# Design review: a minibinder for a putative Hyphomicrobiales response regulator

The target is a putative two-component response regulator protein from Hyphomicrobiales, or possibly one domain of it.

Target sequence: MRLKCSVVVGRCLYGGKRDQMQVINLAFFDDHPVLLEGMVGLFSDMDDYNVVAKGCCAAEVVEISLDSGAQAVILDLDMPGDVFEAIRCFRKQKPEVKILIFTASDDIEQAVKALEVGASGYVLKGSRLEDLVLALRSVMKGETYITQQMAARVIMALRNASMQERSDKHSPLSVREQQVVKLLLQGKTNREIAQTLTISEKTVKHYMTVLMQKLHVRNRVEVVLAAQRNMALEHQHFLS

Starting binder: SGLSPDEQLALLKRLRLEGLPEFEQQVFDAFDALYEARDDDVSDEEFEEEKAQAAHRLVNPFLTDAVRRHRRLIA

Every structure and every effect on binding described here comes from computation, not experiment.

## 1. Serine in place of Thr64

Set against the starting design, the variant with serine in place of Thr64 is predicted to bind less well. In the binder's second helix, Thr64 hydrogen-bonds to the backbone of target Thr144. Serine keeps the hydroxyl, yet the complex cannot be modelled reliably, suggesting that threonine's methyl group helps position it.

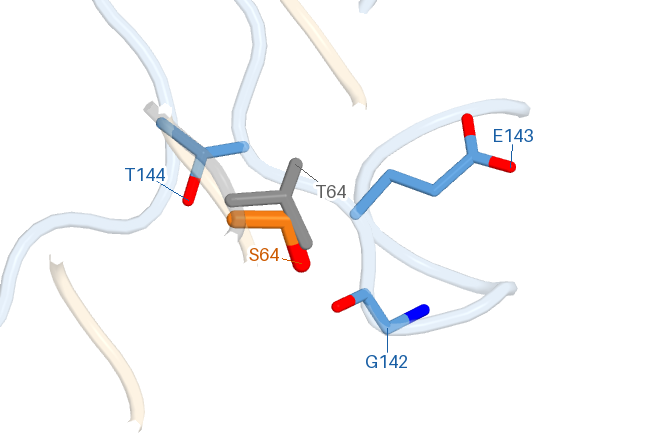
Serine at binder position 64 (orange) and the original threonine (gray), overlaid on the earlier pose beside target Gly142, Glu143 and Thr144 (blue). Only one of the repeated predictions is pictured each time, with dashes for its possible hydrogen bonds; the text follows the consensus of the predictions, so the two can differ.

## 2. Aspartate in place of His56

Introduced into the second helix, aspartate in place of His56 is a predicted setback for binding. The histidine lies against target Tyr145, Thr147 and Gln148 and hydrogen-bonds to the backbone of Ile146. The variant has no dependable pose, perhaps because a short, charged carboxylate cannot reproduce the ring's packing.

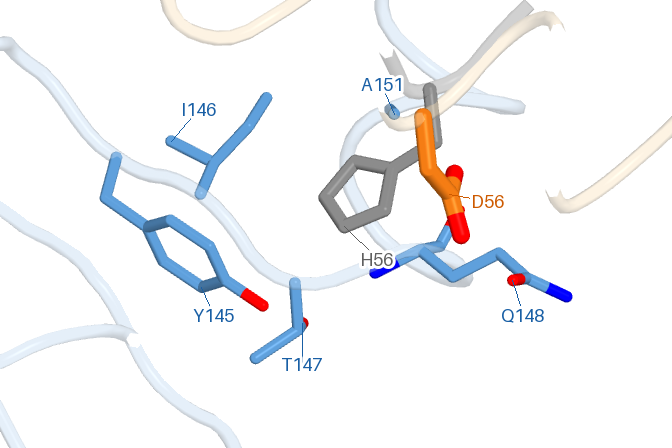
Aspartate in place of His56, overlaid on the earlier pose near target Tyr145, Ile146, Thr147 and Gln148.

## 3. Glutamate in place of Arg14

With glutamate in place of Arg14, the modelled interaction is undermined. This first-helix arginine forms a salt bridge with target Glu116. Reversing the charge probably turns attraction into repulsion, although the variant's placement is too uncertain to show it.

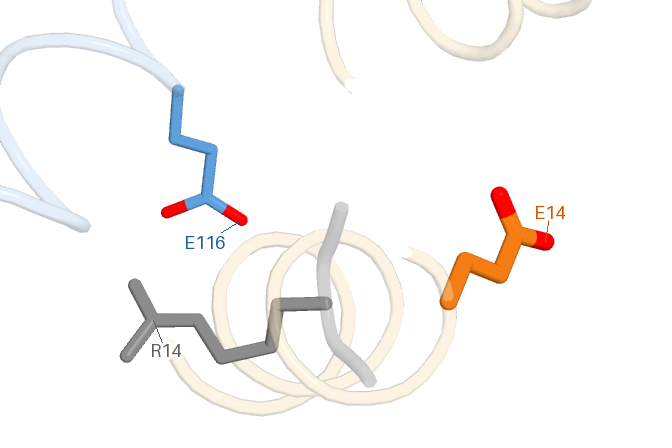
Glutamate in place of Arg14, overlaid on the earlier pose beside target Glu116.

## 4. Threonine in place of Arg68

The variant with threonine in place of Arg68 has predicted binding inferior to the starting design's. From the second helix, the arginine hydrogen-bonds to the backbone of Gly142 in a target loop. Threonine is probably too short to reach, and no convincing complex emerges.

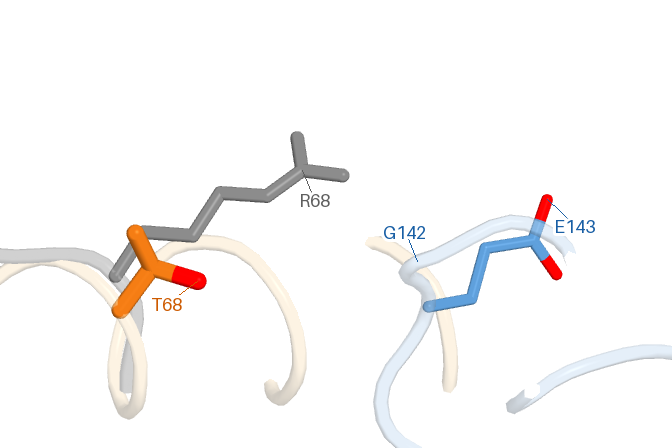
Threonine in place of Arg68, overlaid on the earlier pose near target Gly142 and Glu143.

## 5. Leucine in place of Arg16

Leucine in place of Arg16 is a large improvement in predicted binding, and this variant becomes the current lead. The first-helix arginine has no consistent partner, whereas leucine packs against target Leu158, a natural hydrophobic match.

The pose also shifts. Binder Leu9 leaves target Ala161 for Val112, Lys113 and Glu116, while binder Gln8 and Leu11 lose target Ala157 and Glu109, respectively. The gain may reflect this reseating as well as the leucine pairing.

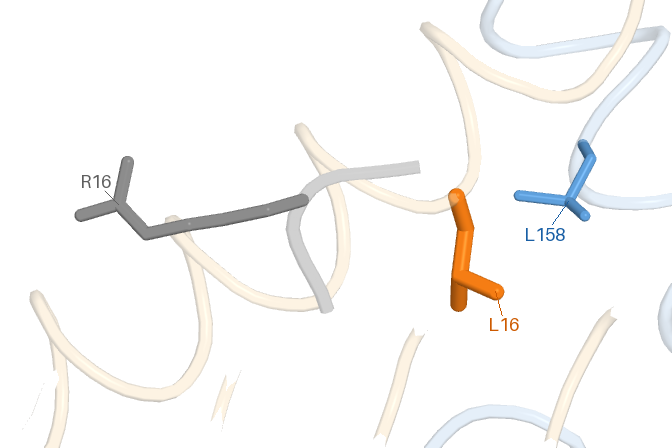
Leucine in place of Arg16 beside target Leu158, with the old binder overlaid on the new pose.

## 6. Methionine in place of Lys13

Methionine in place of Lys13 leaves the computed interaction essentially undisturbed and is not kept. Both side chains reach from the first helix to target Val112, but only lysine forms a salt bridge with target Glu109. That charge pair appears dispensable.

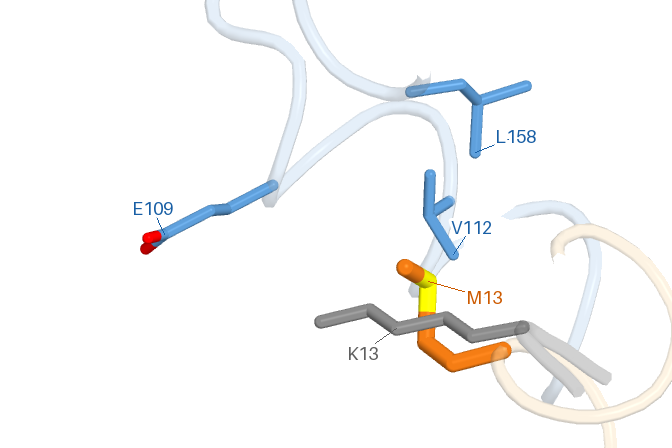
Methionine in place of Lys13, with target Glu109, Val112 and Leu158.

## 7. Isoleucine in place of Phe23

Set against the current lead, the variant with isoleucine in place of Phe23 is about equal in predicted binding and is not adopted. Either first-helix residue rests on target Ile155, so hydrophobic contact seems sufficient without a ring. New packing by binder Leu16 and Glu24 brings no evident benefit.

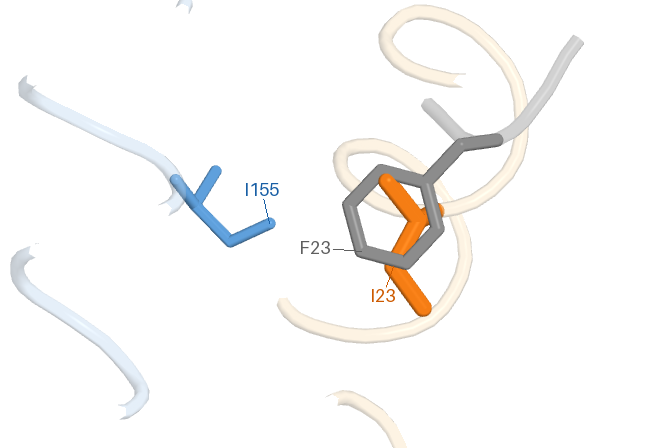
Isoleucine in place of Phe23 beside target Ile155.

## 8. Leucine in place of Phe28

Introduced into the first helix, leucine in place of Phe28 is a neutral change for predicted binding, so the current lead stands. Phenylalanine packs against target Tyr207 and Val210, while leucine only grazes target Lys214. The ring's contacts apparently contribute little.

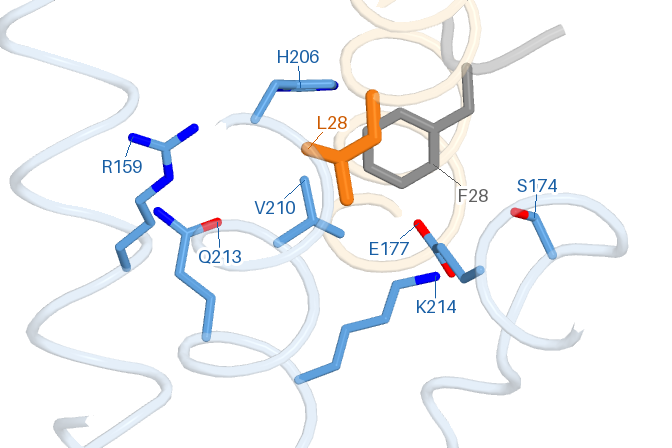
Leucine in place of Phe28, with target residues including His206, Val210, Gln213 and Lys214.

## 9. Alanine in place of Leu16

With alanine in place of Leu16, the predicted interaction weakens, and leucine stays. Alanine still touches target Leu158 but presumably buries less of it. Binder Leu20 and Glu24 also lose their packing on target Arg159. Together with the arginine result, this suggests that a sizeable nonpolar side chain suits position 16.

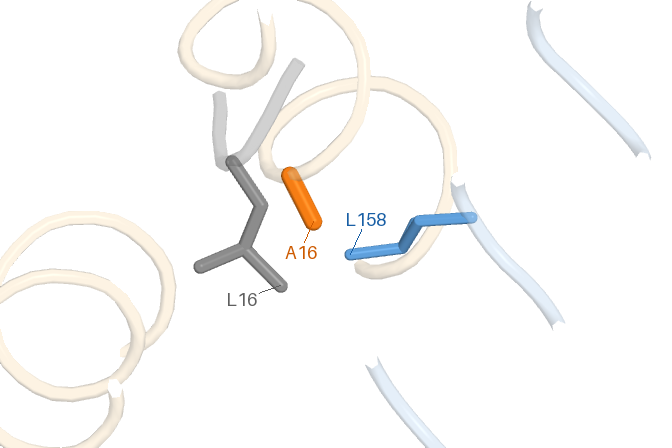
Alanine in place of Leu16 beside target Leu158.

## 10. Serine in place of Leu20

The variant with serine in place of Leu20 shows superior predicted binding and becomes the current lead, retaining Leu16. At this first-helix position, leucine contacts target Leu158 and Arg159, while serine keeps only Leu158.

Binder Phe23 now also reaches target Leu158, and binder Glu49 and Ala52 engage target Gln148. Meanwhile, binder Leu16 and Leu17 leave target Leu158, and binder Glu24 loses its salt bridge with target Arg159. The smaller side chain may let the helices settle more favorably.

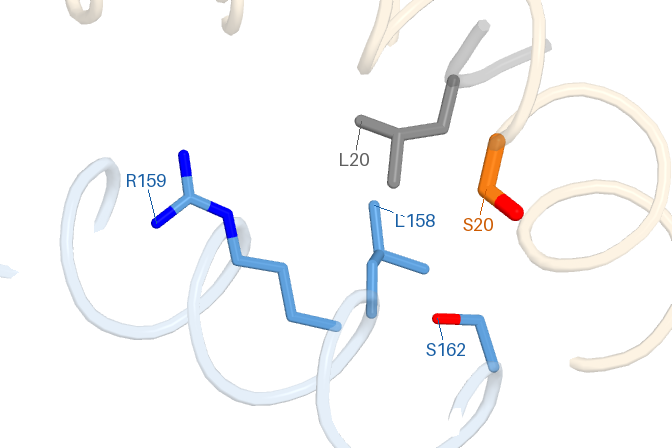
Serine in place of Leu20, with target Leu158, Arg159 and Ser162.

## 11. Serine in place of Thr64

Introduced into the current lead, serine in place of Thr64 is a large setback for predicted binding. Here the threonine packs against target Glu143 as well as bonding to the backbone of Thr144. The serine variant again lacks a reliable pose, consistent with a role for the methyl group.

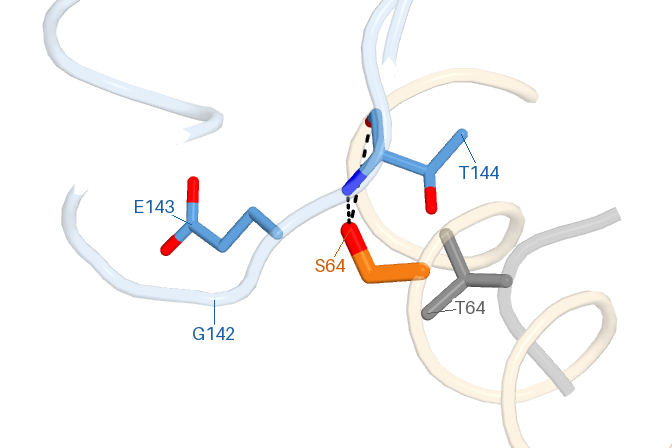
Serine in place of Thr64, with target Gly142, Glu143 and Thr144.

## 12. Lysine in place of Arg38

Lysine in place of Arg38 severely undermines the modelled interaction, leaving no trustworthy pose. In the binder's loop, Arg38 hydrogen-bonds through its backbone to target Ser200 and packs against target Lys202 despite their like charges. Lysine preserves both backbone and charge, so the contacts do not readily explain the loss.

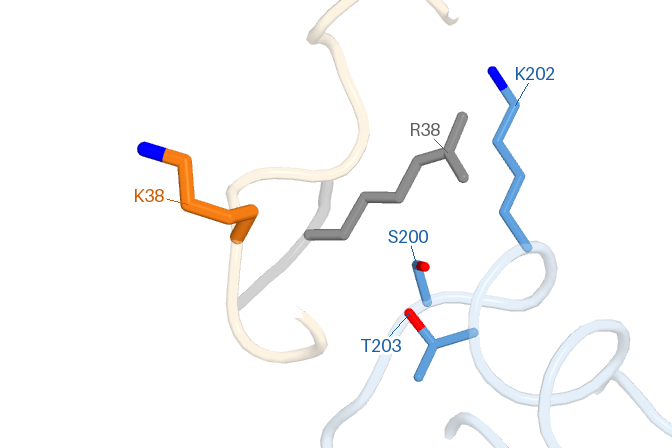
Lysine in place of Arg38, overlaid on the earlier pose near target Ser200, Lys202 and Thr203.

## 13. Arginine in place of Phe62

Set against the current lead, the variant with arginine in place of Phe62 is far inferior in predicted binding. The second-helix phenylalanine covers target Leu158. A charged group is probably costly at this hydrophobic spot, and the variant cannot be placed with confidence.

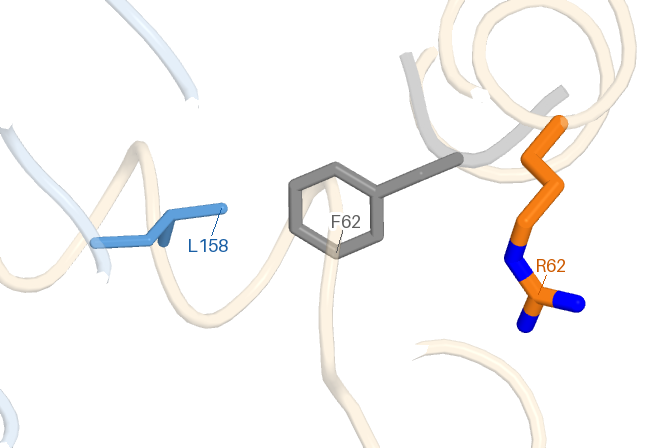
Arginine in place of Phe62 beside target Leu158.

## 14. Alanine in place of Phe28

Alanine in place of Phe28 is an improvement for predicted binding and joins Leu16 and Ser20 in the current lead. By now the phenylalanine has no persistent target contact, and alanine makes none either.

One turn along the helix, binder Asp32 trades a hydrogen bond with target Tyr207 for one with His206, packs against Tyr207 and approaches the like-charged Glu177. Removing bulk may allow this adjustment, which leucine's more modest trimming might not have offered, though that was tested on an earlier lead.

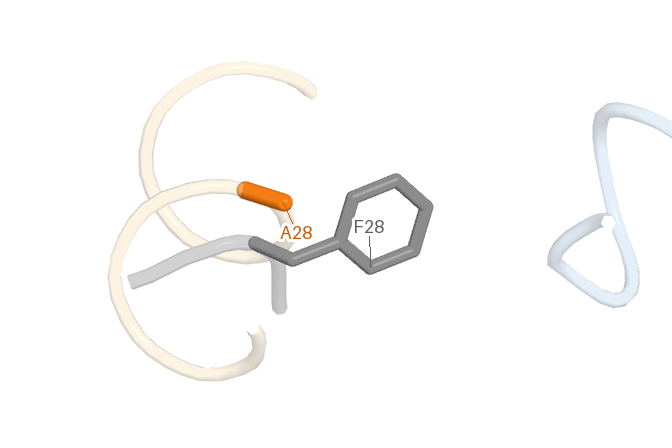
Alanine in place of Phe28, with no target residue close enough to draw.

## 15. Valine in place of Thr64

With valine in place of Thr64, the predicted interaction is greatly weakened and the pose becomes uncertain. Valine mimics threonine's shape but cannot hydrogen-bond to the backbone of target Thr144. Since serine also fares poorly, the site seems to need both the hydroxyl and the branch.

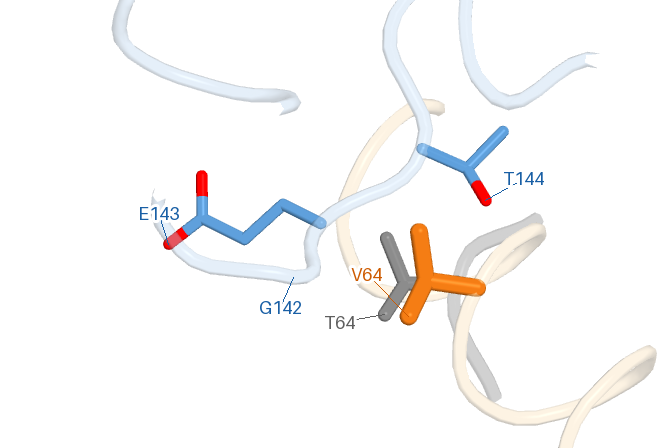
Valine in place of Thr64, overlaid on the earlier pose near target Gly142, Glu143 and Thr144.

## The resulting design

The best design carries Leu16, Ser20 and Ala28. It has a confidently modelled interface and far better predicted binding than the start.

Final binder: SGLSPDEQLALLKRLLLEGSPEFEQQVADAFDALYEARDDDVSDEEFEEEKAQAAHRLVNPFLTDAVRRHRRLIA

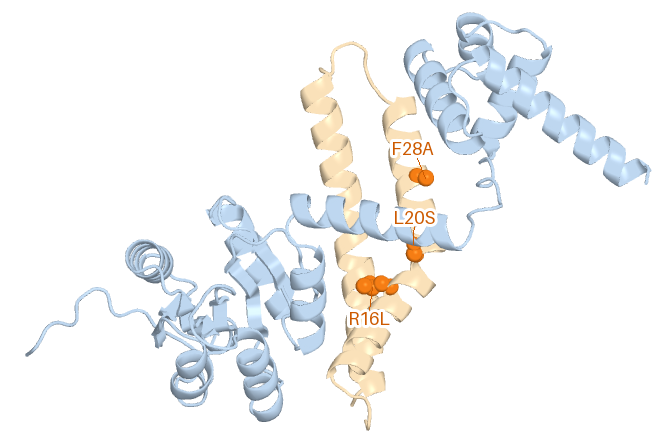
The final complex, with the target pale blue, the binder pale orange and the substituted side chains as orange spheres.

## What the target wants

The predictions favor hydrogen bonds to the backbone of the target loop from Gly142 to Ile146, supplied by binder His56, Asn60, Thr64 and Arg68. Every substitution tried in this group lowers predicted binding, and position 64 appears to need threonine specifically.

They also favor nonpolar cover for target Ile155 and Leu158, provided by binder Phe23, Val59 and Phe62. Isoleucine is tolerated at position 23, but arginine should be avoided at 62. Leucine is the best residue tried at position 16, although it makes no steady contact in the final model. Small residues are favored at 20, where serine ultimately hydrogen-bonds to target Ser162, and at 28.

In the final model, binder Leu9 and Leu12 pack along the target helix from Val112 to Glu116, while binder Asp32, Tyr35 and Glu36 engage the patch around target Arg176, Thr203, His206 and Tyr207. None of these binder positions is tested directly.

Charges need individual judgment. The predictions tolerate losing binder Lys13's salt bridge, but disfavor lysine at position 38 and, at least in the starting pose, glutamate at position 14.